A protein surface that mixes exposed aromatic rings with charged and polar groups sets a binder two jobs at once: cover the greasy parts, and give the polar parts something in return for the water they lose. This site on FMN-dependent NAD(P)H:quinone oxidoreductase 1 from Pseudomonas aeruginosa posed that problem for a 126-residue nanobody. All structures and binding outcomes here were computed, not measured.

Target sequence: MSRILAVHASPRGERSQSRRLAEVFLAAYREAHPQARVARREVGRVPLPAVTEAFVAAAFHPQPEQRSLAMQADLALSDQLVGELFDSDLLVISTPMYNFSVPSGLKAWIDQIVRLGVTFDFVLDNGVAQYRPLLRGKRALIVTSRGGHGFGPGGENQAMNHADPWLRTALGFIGIDEVTVVAAEGEESGGRSFEDSCDEAEQRLLALARSA

Starting nanobody: EVQLVESGGGLVQPGGSLRLSCAASGFTNSDGMMYWVRQAPGKGLEWVATIFLDSDATYYVDSVKGRFTISRDNAKKSLYLQMNSLRAEDTAVYYCARREFGWFGGIPFAAPKDYRGQGTLVTVSS

Predicted complex (target, then binder):
Amino acid sequence: MSRILAVHASPRGERSQSRRLAEVFLAAYREAHPQARVARREVGRVPLPAVTEAFVAAAFHPQPEQRSLAMQADLALSDQLVGELFDSDLLVISTPMYNFSVPSGLKAWIDQIVRLGVTFDFVLDNGVAQYRPLLRGKRALIVTSRGGHGFGPGGENQAMNHADPWLRTALGFIGIDEVTVVAAEGEESGGRSFEDSCDEAEQRLLALARSA
Amino acid sequence: EVQLVESGGGLVQPGGSLRLSCAASGFTNSDGMMYWVRQAPGKGLEWVATIFLDSDATYYVDSVKGRFTISRDNAKKSLYLQMNSLRAEDTAVYYCARREFGWFGGIPFAAPKDYRGQGTLVTVSS
């Protein structure tokens, strides 16, 4: 039985191409796997709080089992988000590329789930920290949309893309190393070029849903 | 050569006050937090209070709020715990400790390190 967490980062509703494409994958996946369970988390349309010093004090508490009630309240949302992630086998993230990176809501979600002693930890080896991920057995699909072109591997603008490559790094840090990226490019220009990019992305997503 | 040395413990009556000090030496990193933990006889370690080294923001376990104050002096590289309205359940060995944050230094693989002193005994008894 597959358990999917779909994280939607676009602040837009039906106009979001990354959301639409992710939902195409989810529908096809449910058709191919009728018992699959999908949980959805909105991080673009439903604001998440920024990390505060109070959050850091609670999250990095030297005795986590001894956090005060106020500190537990400060971590309550983060605990819920982490729980959603722990309950899933496949993470599907839909996000536009905004200003060469991810929307602020998705950054906030990442900040809330990177938790010492929960999603990552460290050990000292001769005084040098060795960070280790704590999540296991999870895969990720990133469905992203971009206004321009050439931001993927080998493209002329690859070096300016700090969206899906950054997500890969953050997810890898907590133990999600099996990451697939599907992108649609050219939304700013529109037209047939964009439609073809979306069709190609859609066909790839349908194939991934069937092979999963 | 990294050292945390506590002082100021002793015997005090219920309702009394003590001020604990912690001299910190050998540290070159100013990121992270300093904190106090305590260990009552036959019990595990209990976190008491934290102060952040860059902002001086403070946090306390509920049982000591309003009675204990954590503070520090950057010039003297010292950490303090002012303990007022002491109760018998505050009897413990008190340890000064430090946690350096790697990710506050901008490199996720920098070594976060934990340090703890040898402790100072506080006895609250009539």
């Amino acid at each position: 039985m597959s358990r999917i967490l779909a994280v939607h980062a676009s602040p837009r509703g039906e106009r979001s191409q990354s959301r639409r494409l992710a939902e195409v994958f989810l529908a096809a996946y449910r058709e191919a796997h009728p018992q699959a369970r999908v949980a959805r988390r909105e991080v673009g349309r439903v604001p998440l709080p920024a990390v505060t010093e109070a959050f850091v004090a609670a999250a990095f508490h030297p005795q986590p089992e001894q956090r005060s009630l106020a500190m537990q309240a400060d971590l309550a949302l983060s605990d819920q988000l982490v729980g959603e992630l722990f309950d899933s086998d496949l993470l599907v993230i839909s996000t536009p590329m905004y200003n060469f990176s991810v929307p602020s809501g998705l950054k906030a979600w990442i900040d809330q789930i990177v938790r010492l002693g929960v999603t990552f930890d460290f050990v000292l080896d001769n005084g040098v920290a060795q960070y280790r991920p704590l999540l296991r057995g999870k895969r990720a699909l990133i469905v992203t949309s971009r206004g321009g072109h050439g931001f993927g591997p080998g493209g002329e603008n690859q070096a300016m893309n700090h969206a899906d490559p950054w997500l890969r790094t953050a997810l890898g840090f907590i133990g999600i190393d099996e990451v697939t990226v599907v992108a649609a490019e050219g939304e700013e220009s529109g037209g047939r070029s964009f439609e073809d990019s979306c069709d190609e992305a859609e066909q790839r997503l349908l194939a991934l849903a069937r092979s999963a | 050569e990294v050292q945390l040395v506590e002082s100021g413990g002793g015997l005090v009556q219920p309702g009394g006050s003590l001020r604990l000090s912690c001299a910190a030496s050998g540290f070159t990193n100013s990121d992270g937090m300093m904190y106090w933990v305590r260990q009552a006889p036959g019990k595990g370690l209990e976190w008491v209070a934290t102060i952040f080294l860059d902002s001086d923001a403070t946090y306390y376990v509920d049982s000591v709020k309003g009675r204990f104050t954590i503070s520090r002096d950057n010039a003297k590289k010292s950490l303090y715990l002012q303990m007022n309205s002491l109760r018998a359940e505050d009897t413990a060995v008190y340890y000064c400790a430090r946690r350096e944050f790697g990710w506050f230094g901008g490199i996720p693989f920098a070594a976060p390190k934990d340090y703890r002193g040898q402790g100072t005994l506080v006895t609250v008894s009539s």

Numbering runs sequentially along each chain, not by an antibody scheme. In the starting model, the binder's CDR1 and CDR3 loops met target Phe60 and Pro62, and CDR2 lay against the target helix carrying Glu53, Val56 and Ala57. CDR3 also reached target Phe122 and Tyr131. Each variant was built on the running best, initially this design, and only improvements were carried forward.

Pro108Phe with Pro112Thr in CDR3 was predicted to be about indistinguishable from the running best. Phe108 lost proline's light contact with target Tyr131 and Phe173, and Thr112 only grazed target Phe122 and Ala129, where Pro112 had nestled. New packing elsewhere, including binder Phe104 on target Tyr131, may have compensated.

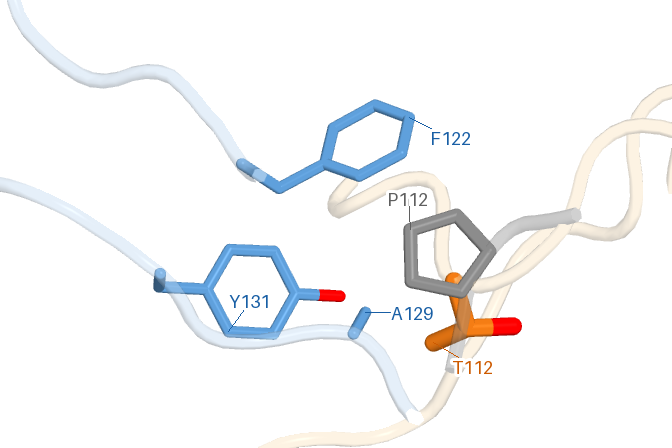
Pro112Thr near target Phe122, Ala129 and Tyr131, with the old side chain gray, the new one orange and target residues blue. Dashes in these pictures mark polar contacts in a single prediction; some don't hold up in repeat predictions, and the text doesn't count them.

Swapping Arg99Lys and Ala111Gly into CDR3 gave a weaker predicted binder. Arg99 had hydrogen-bonded to the backbone of target Phe60, and Ala111 had rested on target Ala129. A shorter cation or a missing methyl could have cost those contacts, but the variant had no reliable pose to check.

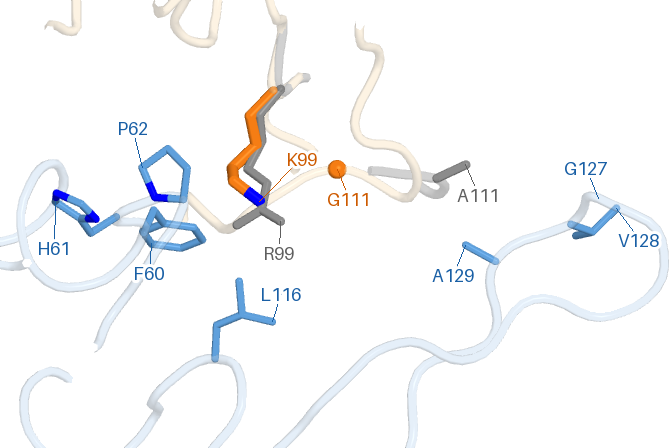
Arg99Lys and Ala111Gly with target residues including Phe60, Pro62 and Ala129.

What Tyr35Ser did in CDR1 was reduce predicted binding. The tyrosine had lain against target Pro62, and aromatic rings pair well with proline. This variant could not be placed with confidence, though serine was plausibly too small to fill the same space.

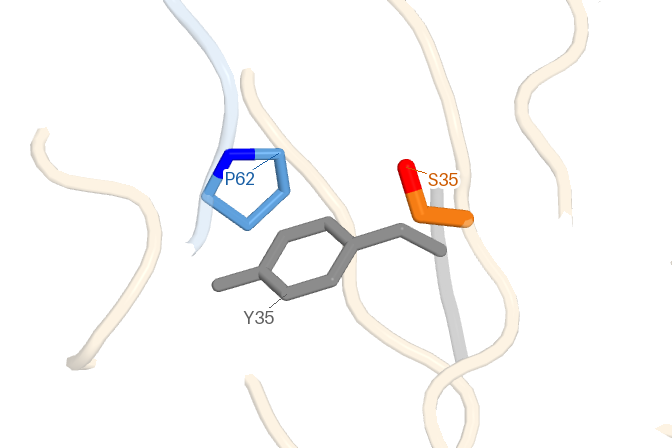
Tyr35Ser beside target Pro62.

Tyr35Ala and Phe52Arg in the binder were expected to lower affinity. They removed both the ring on target Pro62 and the CDR2 ring covering target Glu53, Val56 and Ala57. Arginine might in principle pair with that glutamate, but no dependable pose emerged to support it.

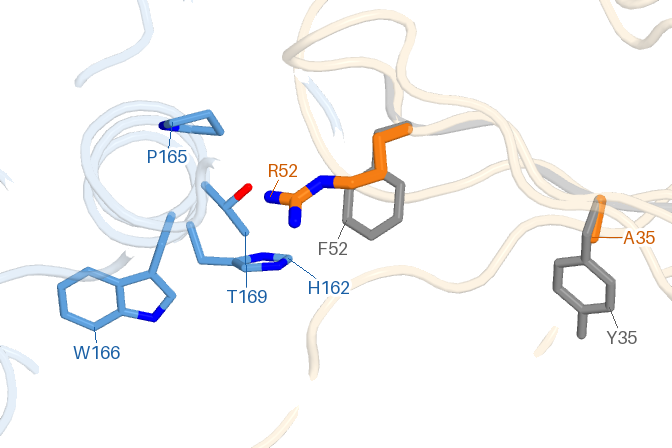
Phe52Arg and Tyr35Ala with target His162, Pro165, Trp166 and Thr169, the old binder laid onto the new pose.

Ala111Gly with Lys113Glu was flagged in the prediction as probably looser than the running best. Binder Ala111 had touched target Ala129, while Lys113 had only brushed target Leu124. The new pose was uncertain, and neither CDR3 change could be singled out.

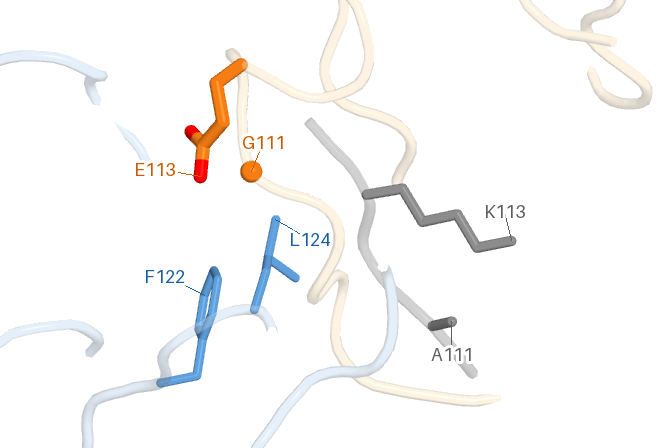
Ala111Gly and Lys113Glu with target Phe122 and Leu124, the old binder overlaid on the new pose.

With Tyr35Met and Phe101Leu swapped in, the nanobody ended up a weaker predicted binder. Its Tyr35 had covered target Pro62, and its Phe101 target Phe60. Both replacements were hydrophobic, hinting that greasiness alone could not stand in for flat rings, though the pose was too doubtful to confirm it.

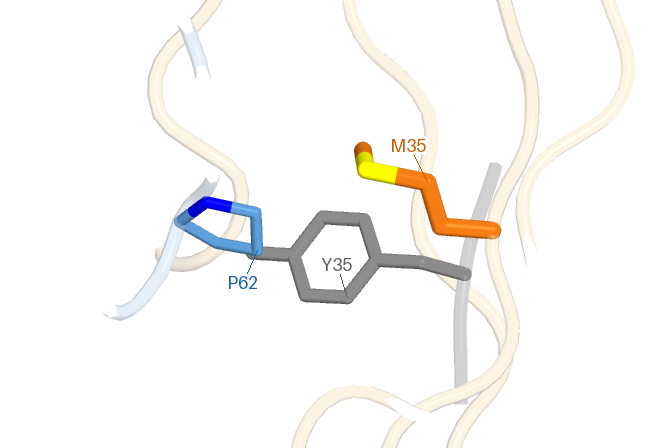
Tyr35Met beside target Pro62.

What Pro108Leu and Lys113Glu did, basically, was leave predicted binding as it was. Both original residues had been marginal, Pro108 near target Tyr131 and Phe173 and Lys113 near target Leu124. That may explain the tolerance, although the variant's placement was unresolved.

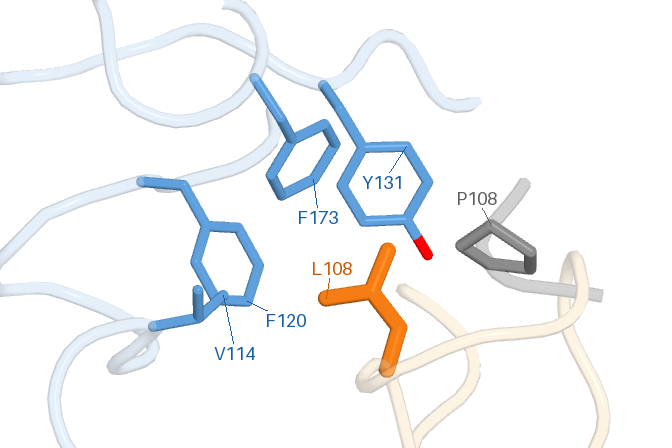
Pro108Leu with target Val114, Phe120, Tyr131 and Phe173, the old binder overlaid on the new pose.

Arg99Gln with Pro112Glu was expected to lower affinity. Arginine's hydrogen bond to the target Phe60 backbone was at stake, as was proline's fit against target Phe122 and Ala129. A carboxylate would probably suit that nonpolar patch poorly, but there was no trustworthy pose to show it.

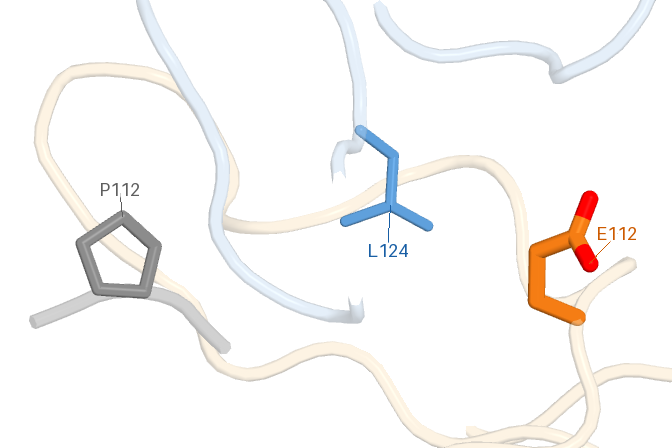
Pro112Glu with target Leu124, the old binder overlaid on the new pose.

Ala110Pro in CDR3 was predicted to bind slightly more tightly, and became the running best. Alanine's backbone had hydrogen-bonded to target Tyr131, which proline merely skimmed. The contacts did not explain the gain; proline may have helped by stiffening the loop.

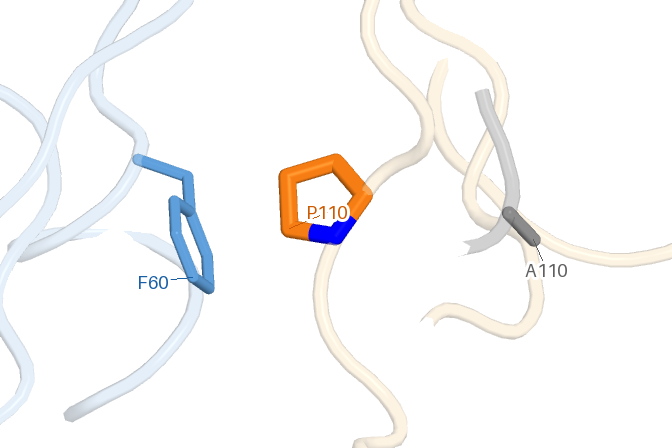
Ala110Pro with target Phe60, the old binder overlaid on the new pose.

Swapping in Arg99Ile and Lys113Phe gave a slightly stronger predicted binder, and both were kept. Ile99 traded arginine's hydrogen bond for a light touch on target Phe60, while Phe113 grazed target Pro62 and Gln63, where lysine had by then held no lasting contact. Shedding two charges may have made burial easier, but the pose also shifted.

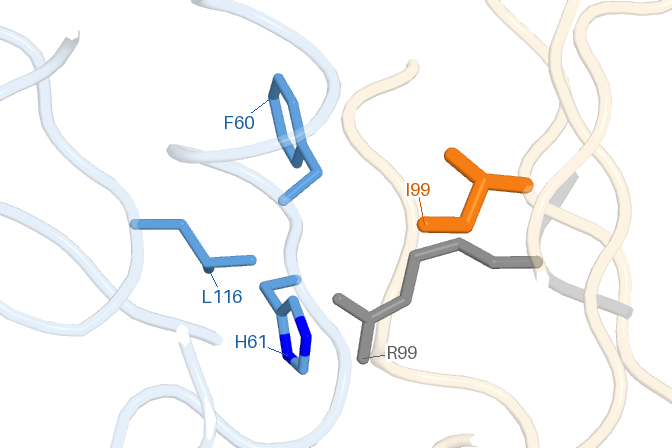
Arg99Ile with target Phe60, His61 and Leu116.

The computed effect of Ile99Tyr with Gly105Leu was to reduce binding. Ile99 had sat lightly against target Phe60, and Gly105 had no regular partner. Both substitutions added bulk that may have crowded CDR3, although the resulting pose was unreliable.

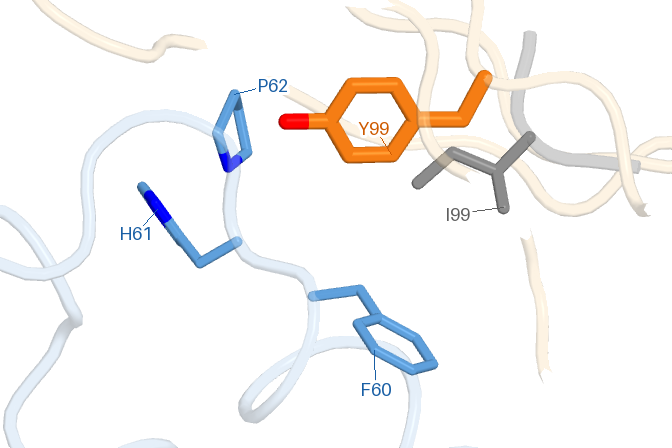
Ile99Tyr with target Phe60, His61 and Pro62.

Ala57Ser and Pro108Phe in the binder were expected to raise affinity, and made the new running best. In CDR2, Ser57 hydrogen-bonded to target Glu53, which alanine had hardly reached. Phe108 only skimmed target Phe60 and Phe120, whereas proline had pressed against Phe60, and binder Phe104 lost its packing with target Phe173. The new hydrogen bond was a plausible source of the gain, but serine was never tried alone.

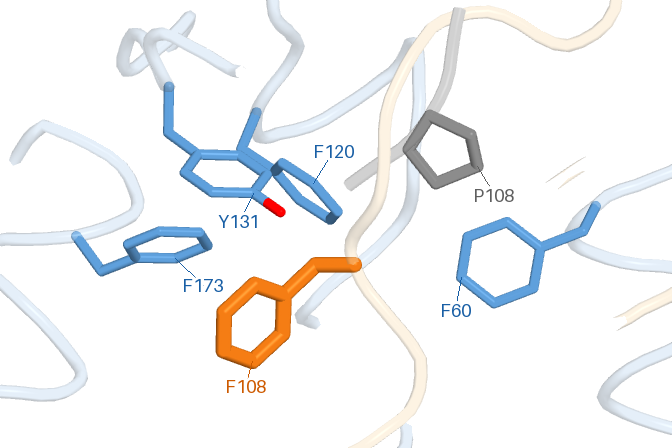
Pro108Phe with target Phe60, Phe120, Tyr131 and Phe173, the old binder overlaid on the new pose.

Glu100Asp with Ala111Gly was modelled as roughly indistinguishable from the running best, and was not kept. Neither CDR3 position held a lasting target contact before or after, which may explain the tolerance. The pose shifted and added packing, including binder Ile99 on target Phe60, without a net benefit.

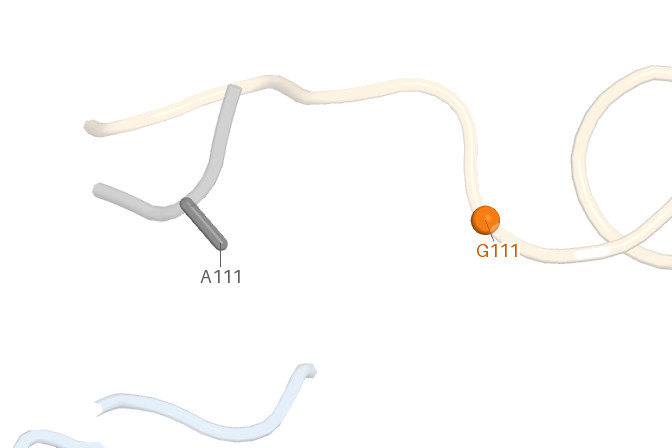
Ala111Gly with the old binder overlaid on the new pose and no target residue close enough to draw.

Swapping in Ser55Tyr and Tyr59Met left a far weaker predicted binder. In CDR2, Ser55 had hydrogen-bonded to target Glu53, and Tyr59 had lain across target Ala57 and Met71. No credible pose emerged, but a bulky replacement for the small donor and the loss of a ring may together have undone the loop's fit.

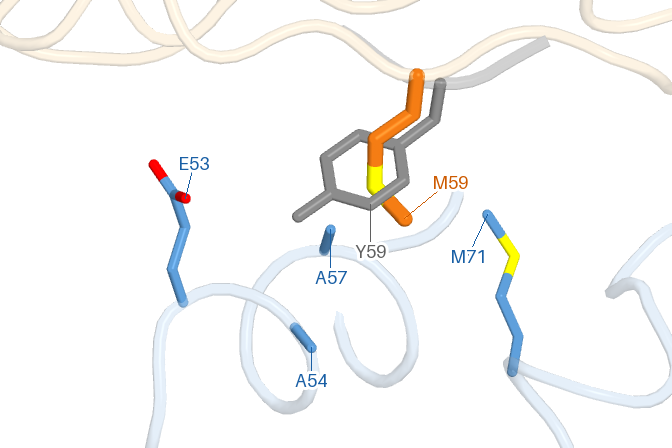
Tyr59Met with target Glu53, Ala54, Ala57 and Met71.

What Phe52Leu did on its own was reduce predicted binding. Phenylalanine had spanned target Glu53, Val56 and Ala57, while leucine reached only Glu53. The shifted pose gained contacts elsewhere, such as binder Trp103 on target Tyr131, but these apparently could not replace a broad ring on the helix.

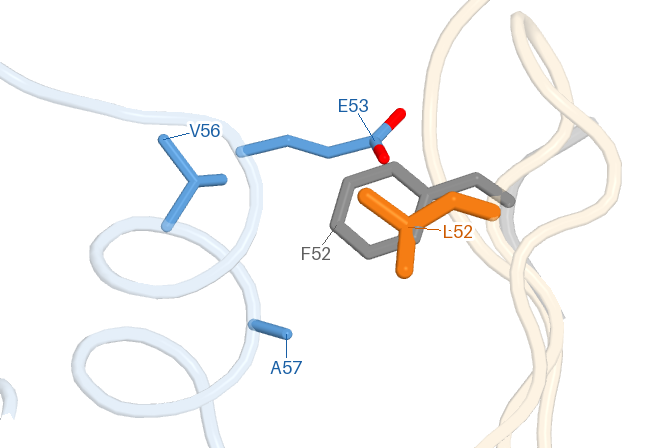
Phe52Leu with target Glu53, Val56 and Ala57.

Tyr35Thr in the binder was expected to lower affinity. By now Tyr35 both rested on target Pro62 and hydrogen-bonded to the target Phe60 backbone; threonine kept only the Pro62 contact. The pose moved and binder Tyr59 came off target Met71, perhaps the price of accommodating a shorter side chain.

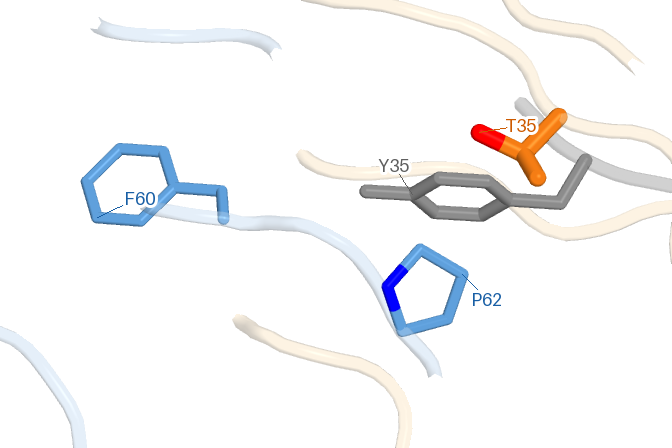
Tyr35Thr with target Phe60 and Pro62.

Pro110Ala with Pro112Val was predicted to be looser than the running best. Neither proline had a persistent target contact at this stage, whereas in the shifted pose Ala110 settled against target Tyr131 and Val112 brushed target Leu124. Those added contacts did not explain the loss; the prolines may have been holding CDR3 in shape.

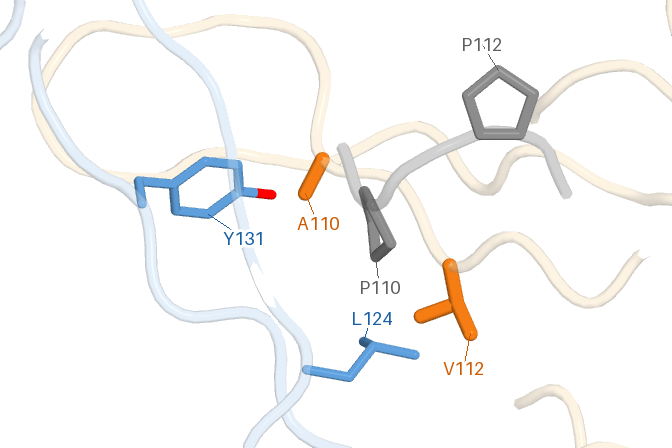
Pro110Ala and Pro112Val with target Leu124 and Tyr131, the old binder overlaid on the new pose.

With Tyr35Ser and Phe108Tyr swapped in, the binder ended up weaker in the prediction. Ser35 lost the hydrogen bond to target Phe60 and scarcely reached Pro62. As the pose shifted, Tyr108 hydrogen-bonded to the backbone of target His61 and Pro62 and leaned on Pro62 and Phe122, where phenylalanine had only grazed Phe60 and Phe120. Those gains apparently could not make up for the missing ring at binder position 35.

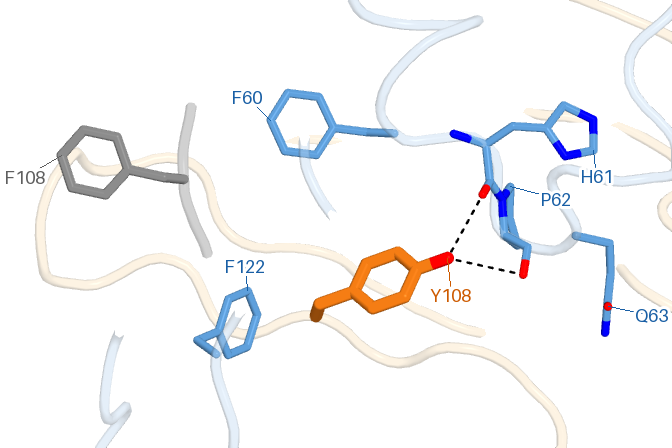
Phe108Tyr with target Phe60, His61, Pro62, Gln63 and Phe122, the old binder overlaid on the new pose.

What Tyr35Phe did was boost predicted binding, and it was kept. Phenylalanine stayed against target Pro62 while giving up the hydrogen bond to the target Phe60 backbone. Every variant without a ring here had fared worse, so the ring seemed to be what mattered, and the hydroxyl may have cost more to bury than its bond repaid.

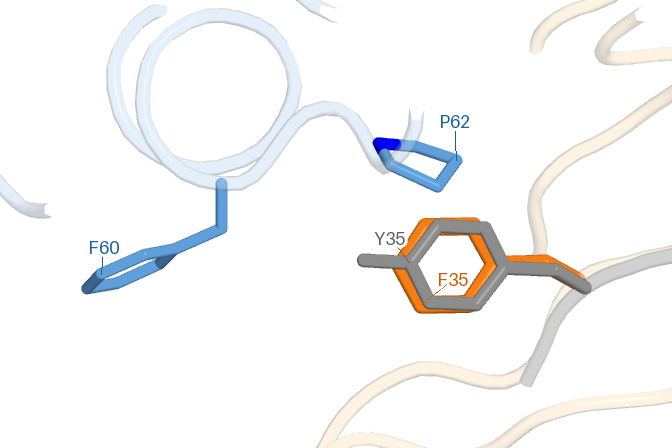
Tyr35Phe with target Phe60 and Pro62.

That variant was the overall best, carrying Tyr35Phe, Ala57Ser, Arg99Ile, Pro108Phe, Ala110Pro and Lys113Phe. Its predicted binding was far better than the starting design's, with moderate confidence in the modelled interface.

Final nanobody: EVQLVESGGGLVQPGGSLRLSCAASGFTNSDGMMFWVRQAPGKGLEWVATIFLDSDSTYYVDSVKGRFTISRDNAKKSLYLQMNSLRAEDTAVYYCARIEFGWFGGIFFPAPFDYRGQGTLVTVSS

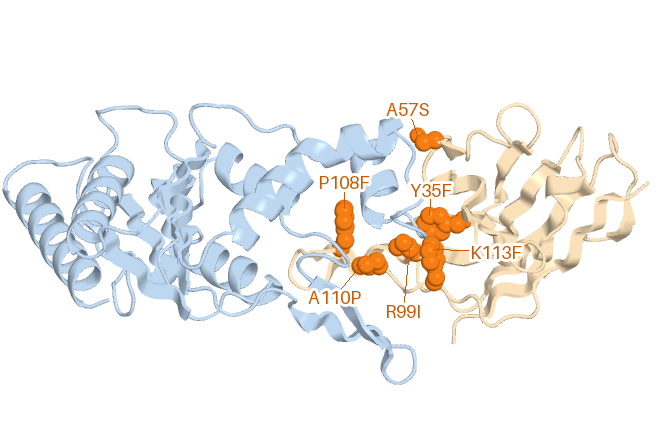
The final complex, with the target pale blue, the binder pale orange and side chains that differ from the start as orange spheres.

For this target, the predictions favored a broad nonpolar face with a few small hydrogen-bond donors. The clearest preferences were for phenylalanine at binder position 35, against target Pro62, and at position 52, across target Glu53, Val56 and Ala57. Binder Ser55 and Ser57 supplied hydroxyls to target Glu53, while binder Tyr59 and framework Trp47 covered target Met71. Target Phe60 ended up surrounded by binder Met33, Ile99, Phe101, Phe108 and Pro110, and binder Pro112 met target Phe122 and Leu124.

The predictions argued against nonaromatic residues at binder positions 35 and 52. Less directly, because the substitutions came in pairs, they also disfavored disturbing Ser55 and Tyr59, putting a carboxylate at position 112, or removing the prolines at 110 and 112. Extra contacts elsewhere did not make up for losing a well-placed ring.